Engineer: The target is a DNA-binding transcriptional LysR family regulator from Actinomycetes: MDTRLLRSFLAVAHSGSFTAAAADLGFTQSTVTGHVQKLERQLGGRLLDRLPAGVVVTDLGARLVTHAEDVLAAEDRLRALSRGDTARPSGTVRIVAPESLCTYRLPAVVAAVRAREPDVQIWLGPGGVGDALDAVARGTADLALTMEPQAPVTDLTVERVGAEPLVLLDHPSSTGGRVTWSDLAARDALLIEEGCGYSDDVAAHLTAAGPASGRRSRFGSIEAVKRCAAVGLGWTALPAVSAESETATGELTVLDGPHLPPCDIHVATHPRRHRGPALDVVLTELRRTWSGER

The starting minibinder is: GVETYELAVDRRGWGRLRRFSSDDSSVSSWVKFPPFSTIEEQIRFLIEKQPDNPRFIRLAKRALAILLFRNGKDEEARDLLRS

Backbone model:
């Protein structure tokens, strides 16, 4: 089996387009098509279907993706021997992380990695704990970040890199002394969609405070929550990093409320997959992001 | 206040147990539950997976005891709370 066939297949599977894959690989579209067809003959089944809406991966193709990536990683390690151990980091590192980190922390990590190693590309995808950890276990992501009060229990390699403090936020005209969970339950709360760990923990506190008159609204984005809080539609709880600009300018006010324990940040990687130099560079920059928070 | 327990399980089979009262809450680590597990099996699995976390073991044991009392398994619930 020629590993060029696997490269062509993966390029099409990832991009959804034979034309885009060909451009990325420096081949003609007919060459990429020929590579995929040859691979399909060798495996005895279709790997991709062309539909009116675009190219989709078959069940067989989906099962091949992880195995093809493993074979190509092994080939890349062999090729690196011919260049010696001084080869510069290159390739794509795929990260699944909570939205707050993807928006408010990881762009600086991406920028720092690219400044240091311009041939390293980073793909960011938002996801909850299960999506992130399962992606690493399946090999569709290289690392996961979780933002939770406790480390997950998993067979993956897990490292704590820091913590993110949480803050209670309200309209800039909101003033007064300390508020309790009972006080907050009587006010309208702006929460993130269910499955957001810190927001679900806040909802649990409101439920434990007992029957109360405040409404609970759920939003799909942190930016929507901040905009609604700024115009007085309710209070919210968010990672402090997500509202640094708004609190600094006075667009939002931090409430003196009940203690919110910070969420720990953990990085999870596969214990049996080889850590290439690109992943090591990303991990180094992640550790630096929270070096004062450890 | 009323002390309540919430067992959350996501679509991937990852779950955790949360305890909350009027001004307090605590939460277990996330674990991957066995497929097709019952609520009782899930809580027992949380206990098994956290051997070095006595706070969350006590949390899970209390939640399991409440479930066992509700299901008429009083002696088993009492034995659990003594261990």
């Amino acid at each position: 089996m020629d590993t060029r066939l696997l490269r062509s297949f993966l390029a099409v599977a990832h991009s959804g387009s034979f034309t885009a894959a060909a451009a990325d690989l420096g081949f003609t579209q007919s060459t990429v098509t020929g590579h995929v067809q040859k691979l399909e003959r060798q495996l005895g089944g279709r790997l991709l279907d062309r539909l009116p809406a675009g190219v989709v991966v078959t069940d067989l193709g989906a099962r091949l993706v992880t195995h093809a990536e493993d074979v190509l990683a092994a080939e890349d390690r062999l090729r690196a021997l011919s260049r010696g151990d001084t080869a510069r980091p290159s390739g794509t590192v795929r990260i699944v992380a909570p939205e707050s980190l993807c928006t408010y922390r990881l762009p600086a990590v991406v920028a720092a990695v690219r400044a240091r190693e311009p041939d390293v590309q980073i793909w960011l995808g938002p996801g909850g704990v299960g999506d992130a950890l399962d992606a690493v276990a399946r090999g569709t992501a290289d690392l996961a970040l979780t933002m939770e009060p406790q480390a997950p229990v998993t067979d993956l390699t897990v490292e704590r890199v820091g913590a993110e403090p949480l803050v209670l936020l309200d309209h800039p005209s909101s003033t007064g002394g300390r508020v309790t969970w009972s006080d907050l339950a009587a006010r309208d709360a702006l929460l993130i969609e269910e499955g957001c760990g810190y927001s679900d923990d806040v909802a649990a506190h409101l439920t434990a405070a007992g029957p109360a008159s405040g409404r609970r609204s759920r939003f799909g984005s942190i930016e929507a929550v901040k905009r609604c809080a700024a115009v007085g539609l309710g209070w919210t709880a968010l990672p402090a990093v997500s509202a640094e600009s708004e609190t600094a300018t006075g667009e939002l006010t931090v409430l003196d409320g009940p203690h919110l324990p910070p969420c720990d940040i953990h990085v999870a990687t596969h214990p049996r997959r080889h850590r290439g130099p690109a992943l090591d560079v990303v991990l180094t920059e992640l550790r630096r992001t929270w070096s004062g928070e450890r | 206040g009323v002390e309540t327990y919430e067992l959350a399980v996501d679509r991937r089979g990852w779950g955790r147990l949360r305890r909350f009262s009027s001004d307090d809450s605590s939460v277990s680590s996330w674990v991957k539950f066995p497929p097709f597990s019952t609520i009782e099996e899930q809580i027992r699995f949380l206990i098994e997976k956290q051997p070095d976390n006595p706070r969350f073991i006590r949390l899970a044991k209390r939640a399991l005891a409440i479930l066992l009392f509700r299901n008429g398994k009083d002696e088993e619930a009492r034995d659990l709370l003594r261990s």

Analyst: All structures and binding effects here are computed, not measured.

Engineer: The first step mutates the binder's loops with R12→S, W30→Y and K32→R. R12 and K32 form salt bridges with target D131 and D134, while W30 packs against target V129 and E148. Does the variant or the start bind more strongly?

Analyst: The start, by a wide predicted margin. The variant has no reliable pose. Losing R12's charge or shrinking W30's ring could be responsible.

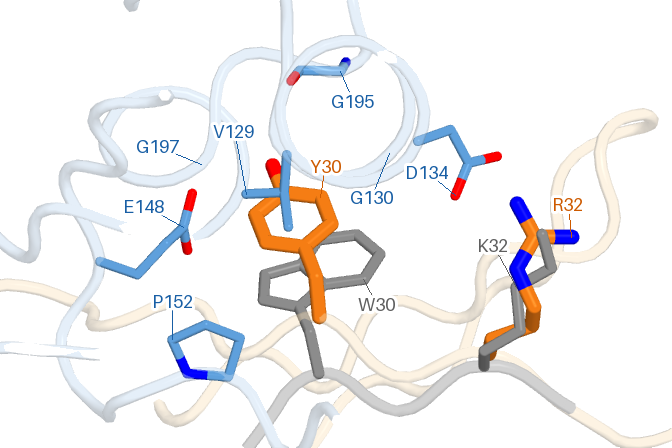
W30→Y and K32→R overlaid on the earlier pose near target V129, D134 and E148, with old side chains gray, new ones orange and target residues blue. Each close-up shows one of several predicted models, with close polar atoms joined by dashes; a bond that most other predictions lack is treated as absent in the text.

Engineer: Estimate the effect of S25→W, V27→M and F56→Y. On the third strand, S25 grazes target H205 and V27 rests on target P149. F56, in the second helix, makes no lasting contact.

Analyst: Predicted binding improves, making this the incumbent. W25 packs against target D201, V202, H205, L260 and P261 and hydrogen-bonds to the H259 backbone. M27 adds target D201, and Y56 hydrogen-bonds to target Q150. Filling unused surface probably helps, though the mutations share the credit.

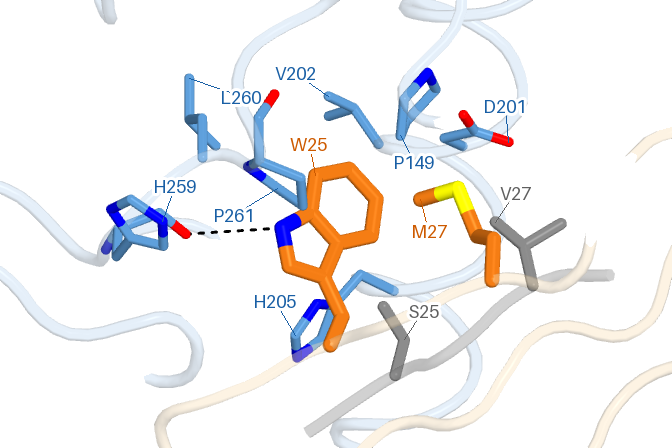
S25→W and V27→M near target P149, D201, H205 and L260.

Engineer: What happens with R11→F and R16→K? Loop residue R11 pairs with target D131, and R16, on the second strand, with target E148 and D201.

Analyst: Predicted binding falls sharply, with no dependable pose. Lysine keeps its charge, so I suspect the oily phenylalanine beside an aspartate.

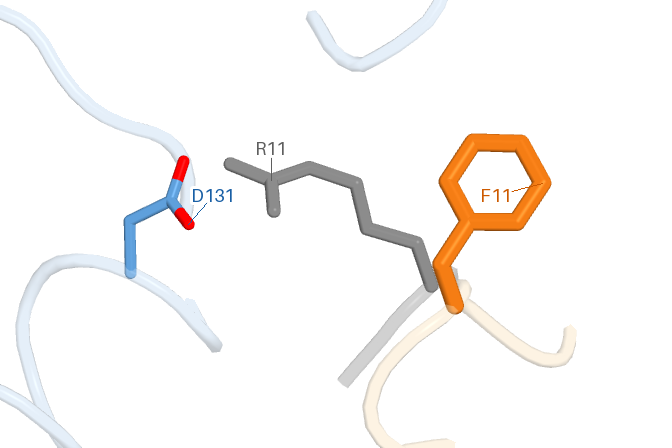
R11→F overlaid on the earlier pose beside target D131.

Engineer: Rank F20→Y, D24→N and S29→E against the incumbent. F20, on the second strand, lies on target helix residues A204, H205 and A208. D24 brushes target H205, and S29 hydrogen-bonds to the target's A151 backbone.

Analyst: The incumbent is predicted to be stronger. The binder shifts, Y20 and N24 make no stable contact, and E29 packs on target V153. An extra acid may sit poorly on this acidic surface.

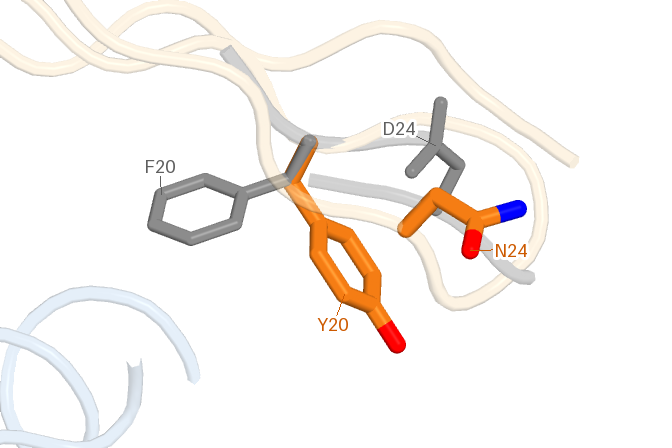
F20→Y and D24→N, with the old binder overlaid on the new pose.

Engineer: Do S21→E, D24→S and K49→R improve, impair or maintain binding? S21 and D24 skim target H205, and K49, in the first helix, skims target V153.

Analyst: The prediction is that they impair it. R49 packs on target V153, but E21 loses touch and W25 loses its hydrogen bond. These small changes leave the cause unclear.

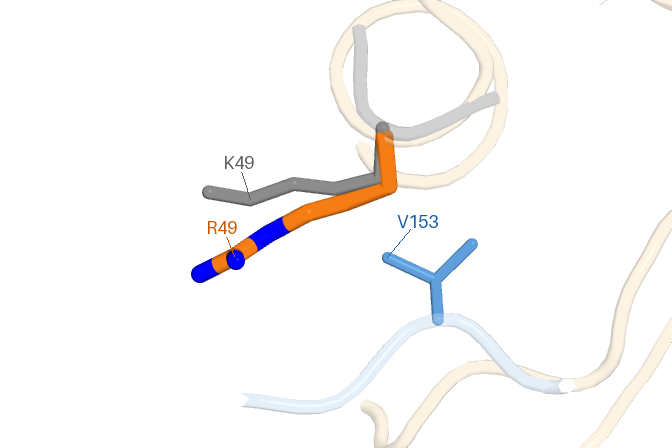
K49→R beside target V153.

Engineer: What happens with E6→Q, F20→K and K32→L? E6, on the first strand, grazes target A204, F20 covers the target helix, and K32 pairs with target D134.

Analyst: Expected binding drops steeply, and no convincing pose emerges. Putting charge on a nonpolar patch while removing it from a salt bridge plausibly hurts at both sites.

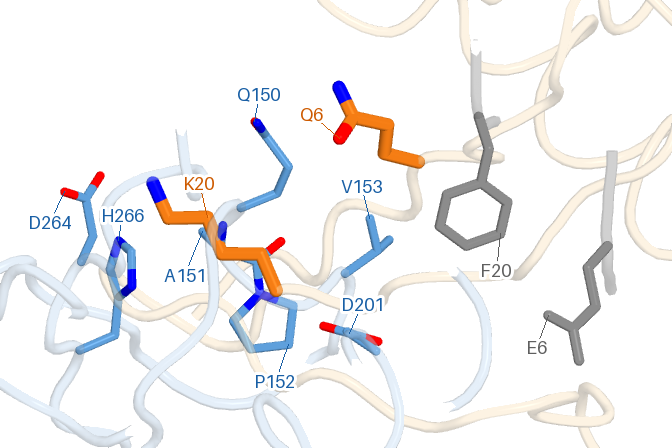
F20→K and E6→Q overlaid on the earlier pose, with target Q150, V153 and D201.

Engineer: How do E6→T and S29→P rank? E6 hardly reaches target A204, and S29 has its hydrogen bond to target A151.

Analyst: The variant appears stronger in the model and becomes the incumbent. T6 stays peripheral, while P29 trades the hydrogen bond for packing on target Q150 and V153. W25 gains target W181 but loses its H259 bond. Proline may stiffen the loop, and removing an acid may ease repulsion.

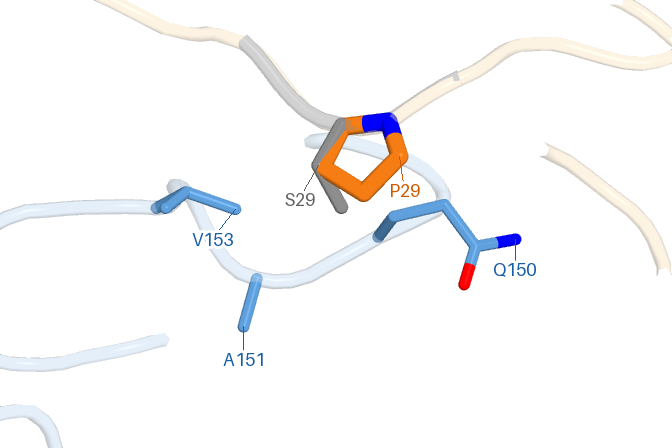
S29→P near target Q150, A151 and V153.

Engineer: Estimate the effect of F20→Y, W25→F and K49→L. F20 covers the target helix, W25 reaches from it to target L260 and P261, and K49 brushes target V153.

Analyst: Predicted binding is badly impaired. L49 packs on target V153, but Y20 loses target H205, and F25 keeps only H205. The smaller ring probably cannot span tryptophan's site.

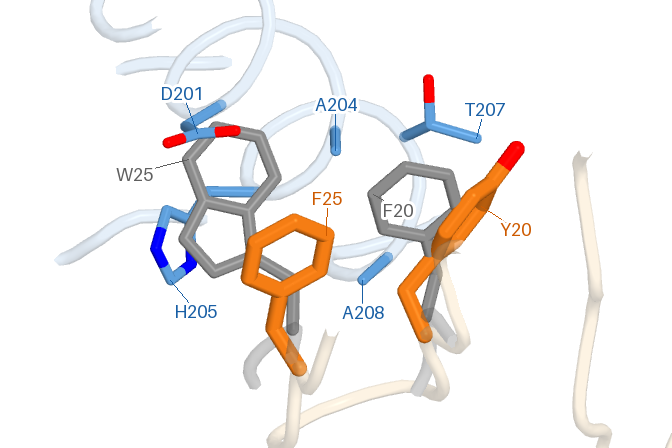
W25→F and F20→Y near target D201, H205 and A208, with the old binder overlaid on the new pose.

Engineer: What about R16→W and K49→R? R16 bridges target E148 and D201, and K49 just reaches target V153.

Analyst: Predicted binding goes far down, with no trustworthy pose. A bulky neutral ring between two acids is the likelier problem, although R49 also appeared in an earlier losing variant.

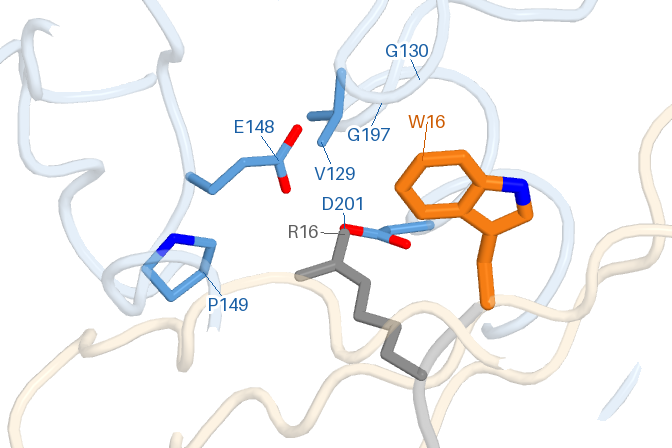
R16→W overlaid on the earlier pose near target E148 and D201.

Engineer: Rank R12→K, M27→N and P29→N. R12 lies along target G130, D131 and D134, pairing with D131. M27 packs on target P149 and D201, and P29 on target Q150 and V153.

Analyst: The incumbent is predicted to be much stronger, and the variant cannot be placed reliably. Polar asparagines may forfeit the packing, and lysine lacks arginine's flat, broad tip.

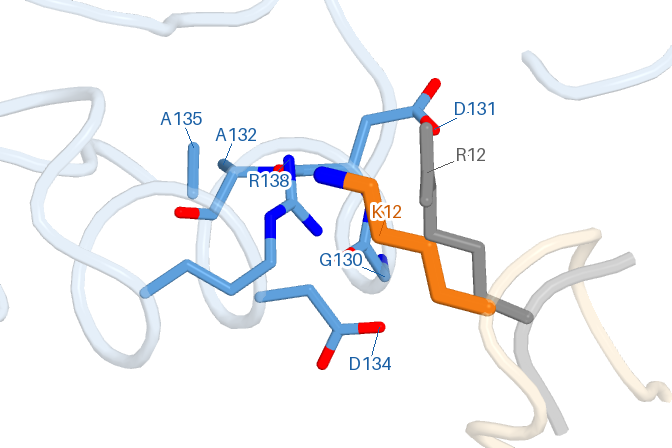
R12→K overlaid on the earlier pose near target G130, D131 and D134.

Engineer: How would W14→R, W25→S and M27→V affect binding? W14, on the second strand, packs on target G130 and L133 and hydrogen-bonds to D134. W25 covers target H205 and its neighbors, and M27 touches target P149 and D201.

Analyst: They are predicted to impair it severely, leaving no credible pose. The starting design docked with S25 and V27, so losing W14's ring probably adds to the damage.

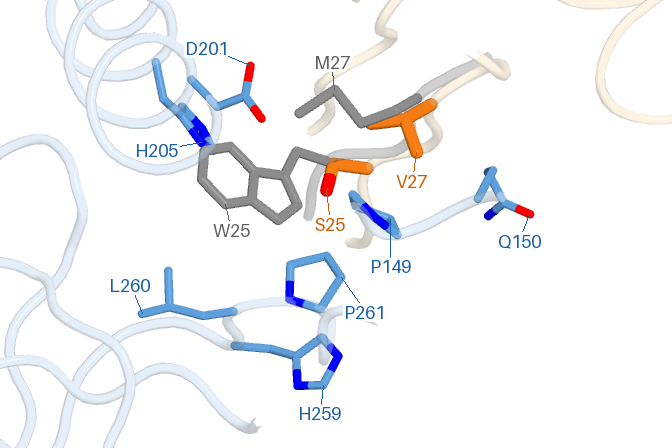
W25→S and M27→V overlaid on the earlier pose near target P149, H205 and L260.

Engineer: What happens with just F20→Y and W25→F? Both residues pack on target H205, with W25 extending to target L260 and P261.

Analyst: Predicted binding again falls a long way, so the earlier loss did not require K49→L. Y20 keeps phenylalanine's contacts, while F25 retains only target H205 and P261. That points toward the smaller ring, without clearing tyrosine.

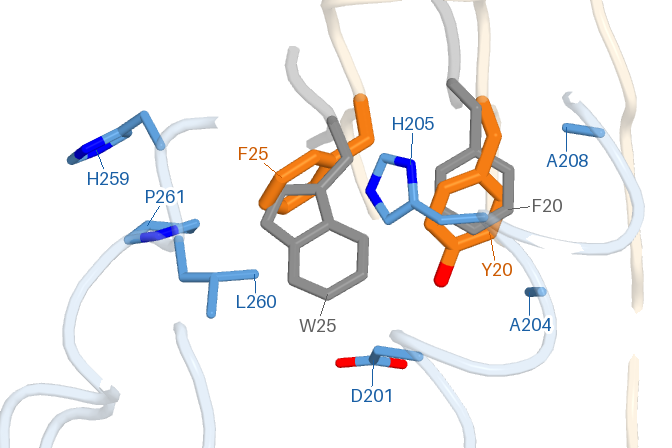
W25→F and F20→Y near target A204, H205 and P261.

Engineer: Rank R11→K, R16→K and S28→T. R11 pairs with target D131, R16 pairs with target E148 and D201, and loop residue S28 grazes target Q150.

Analyst: The variant is predicted to be stronger and is the new incumbent. K16 keeps the salt bridges, K11 only brushes target D131, and T28 remains marginal. The contacts don't explain the gain. They do suggest that R11's bridge is dispensable, and that phenylalanine itself was the earlier problem.

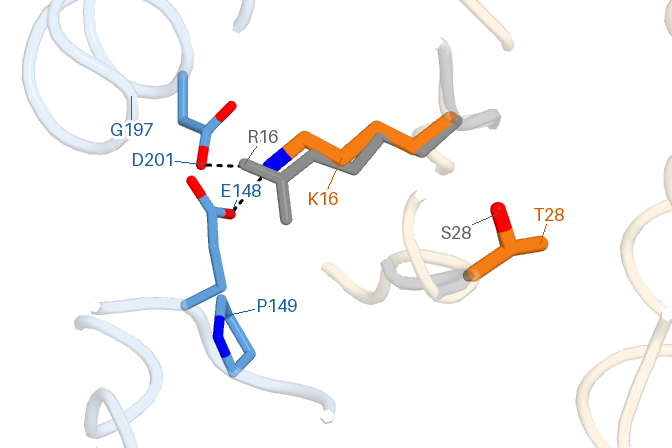
R16→K and S28→T near target E148, P149 and D201.

Engineer: Estimate the effect of W14→R, K16→A and W30→P. W14 rests on target G130 and L133, and K16 bridges target E148 and D201. W30 hydrogen-bonds to target E148 and, backbone to backbone, to V153.

Analyst: Expected binding is greatly impaired, with no reliable pose. Aromatic packing and a charge disappear together, and proline cannot donate a backbone hydrogen bond. Any of these might suffice.

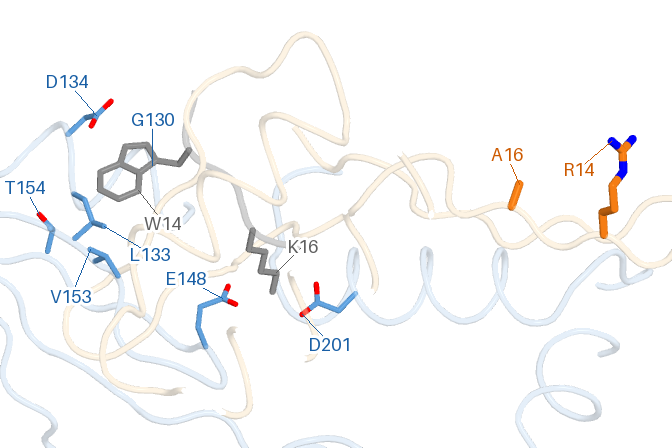
W14→R and K16→A overlaid on the earlier pose near target L133, D134, E148 and D201.

Engineer: What happens with R12→W, K16→Y and R18→N? R12 pairs with target D131, and K16 with target E148 and D201. R18, on the second strand, pairs with target D201 and packs on A204.

Analyst: Predicted binding plunges, and the pose is uncertain. Every mutation removes a positive charge facing an acid, which is the probable reason.

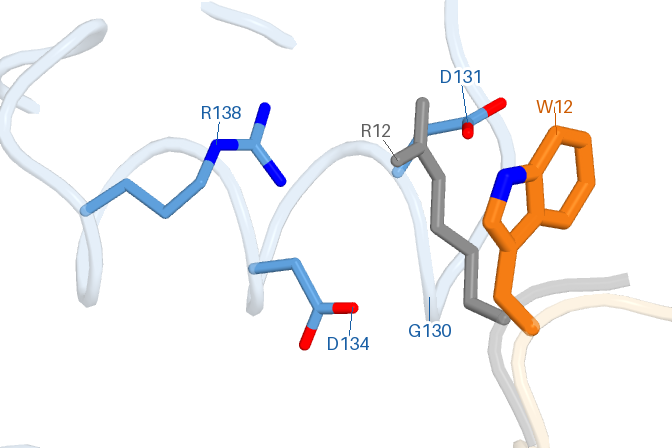
R12→W overlaid on the earlier pose near target D131, D134 and R138.

Engineer: Rank W14→F, R18→K and K49→V. W14 packs on target G130 and L133 and hydrogen-bonds to D134. R18 contacts target D201 and A204, and K49 skims target V153.

Analyst: The incumbent is predicted to be far stronger. F14 still packs but cannot make the hydrogen bond, K18 keeps its salt bridge but loses target A204, and V49 stays marginal. Keeping ring or charge may not suffice where the original side chain does two jobs.

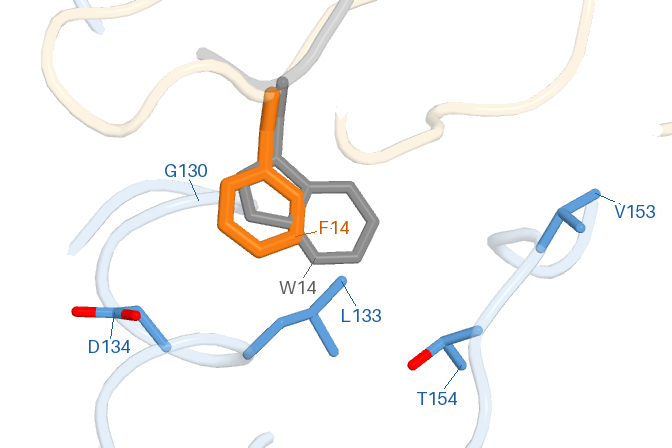
W14→F near target G130, L133 and D134.

Engineer: Which design is best overall?

Analyst: The one carrying E6→T, R11→K, R16→K, S25→W, V27→M, S28→T, S29→P and F56→Y. It has a confidently modelled interface and is predicted to bind far better than the start: GVETYTLAVDKRGWGKLRRFSSDDWSMTPWVKFPPFSTIEEQIRFLIEKQPDNPRYIRLAKRALAILLFRNGKDEEARDLLRS

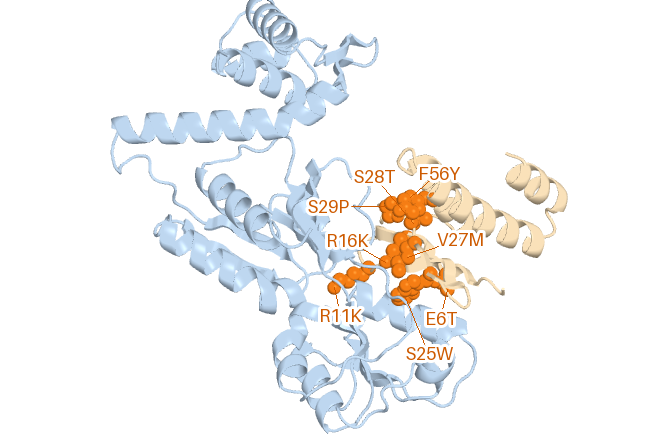
The final complex, with the target pale blue, the binder pale orange and the changed side chains as orange spheres.

Engineer: What does this target want from a binder?

Analyst: The predictions favor positive charges facing its acids: binder R12 at D131, K32 at D134, lysine or arginine at position 16 between E148 and D201, and R18 at D201.

They also favor large rings: binder W14 on target G130 and L133, W30 on V129 and E148, F20 on A204, H205 and A208, and W25 reaching from H205 to L260 and P261. Along the target's P149 to V153 loop, they favor packing by binder M27, P29 and V31, with a hydrogen bond from Y56.

They argue against shrinking the tryptophans, neutralizing those charges, replacing F20, adding acids near the interface or putting phenylalanine at position 11. Since mutations always came in groups, each single-position preference remains an inference.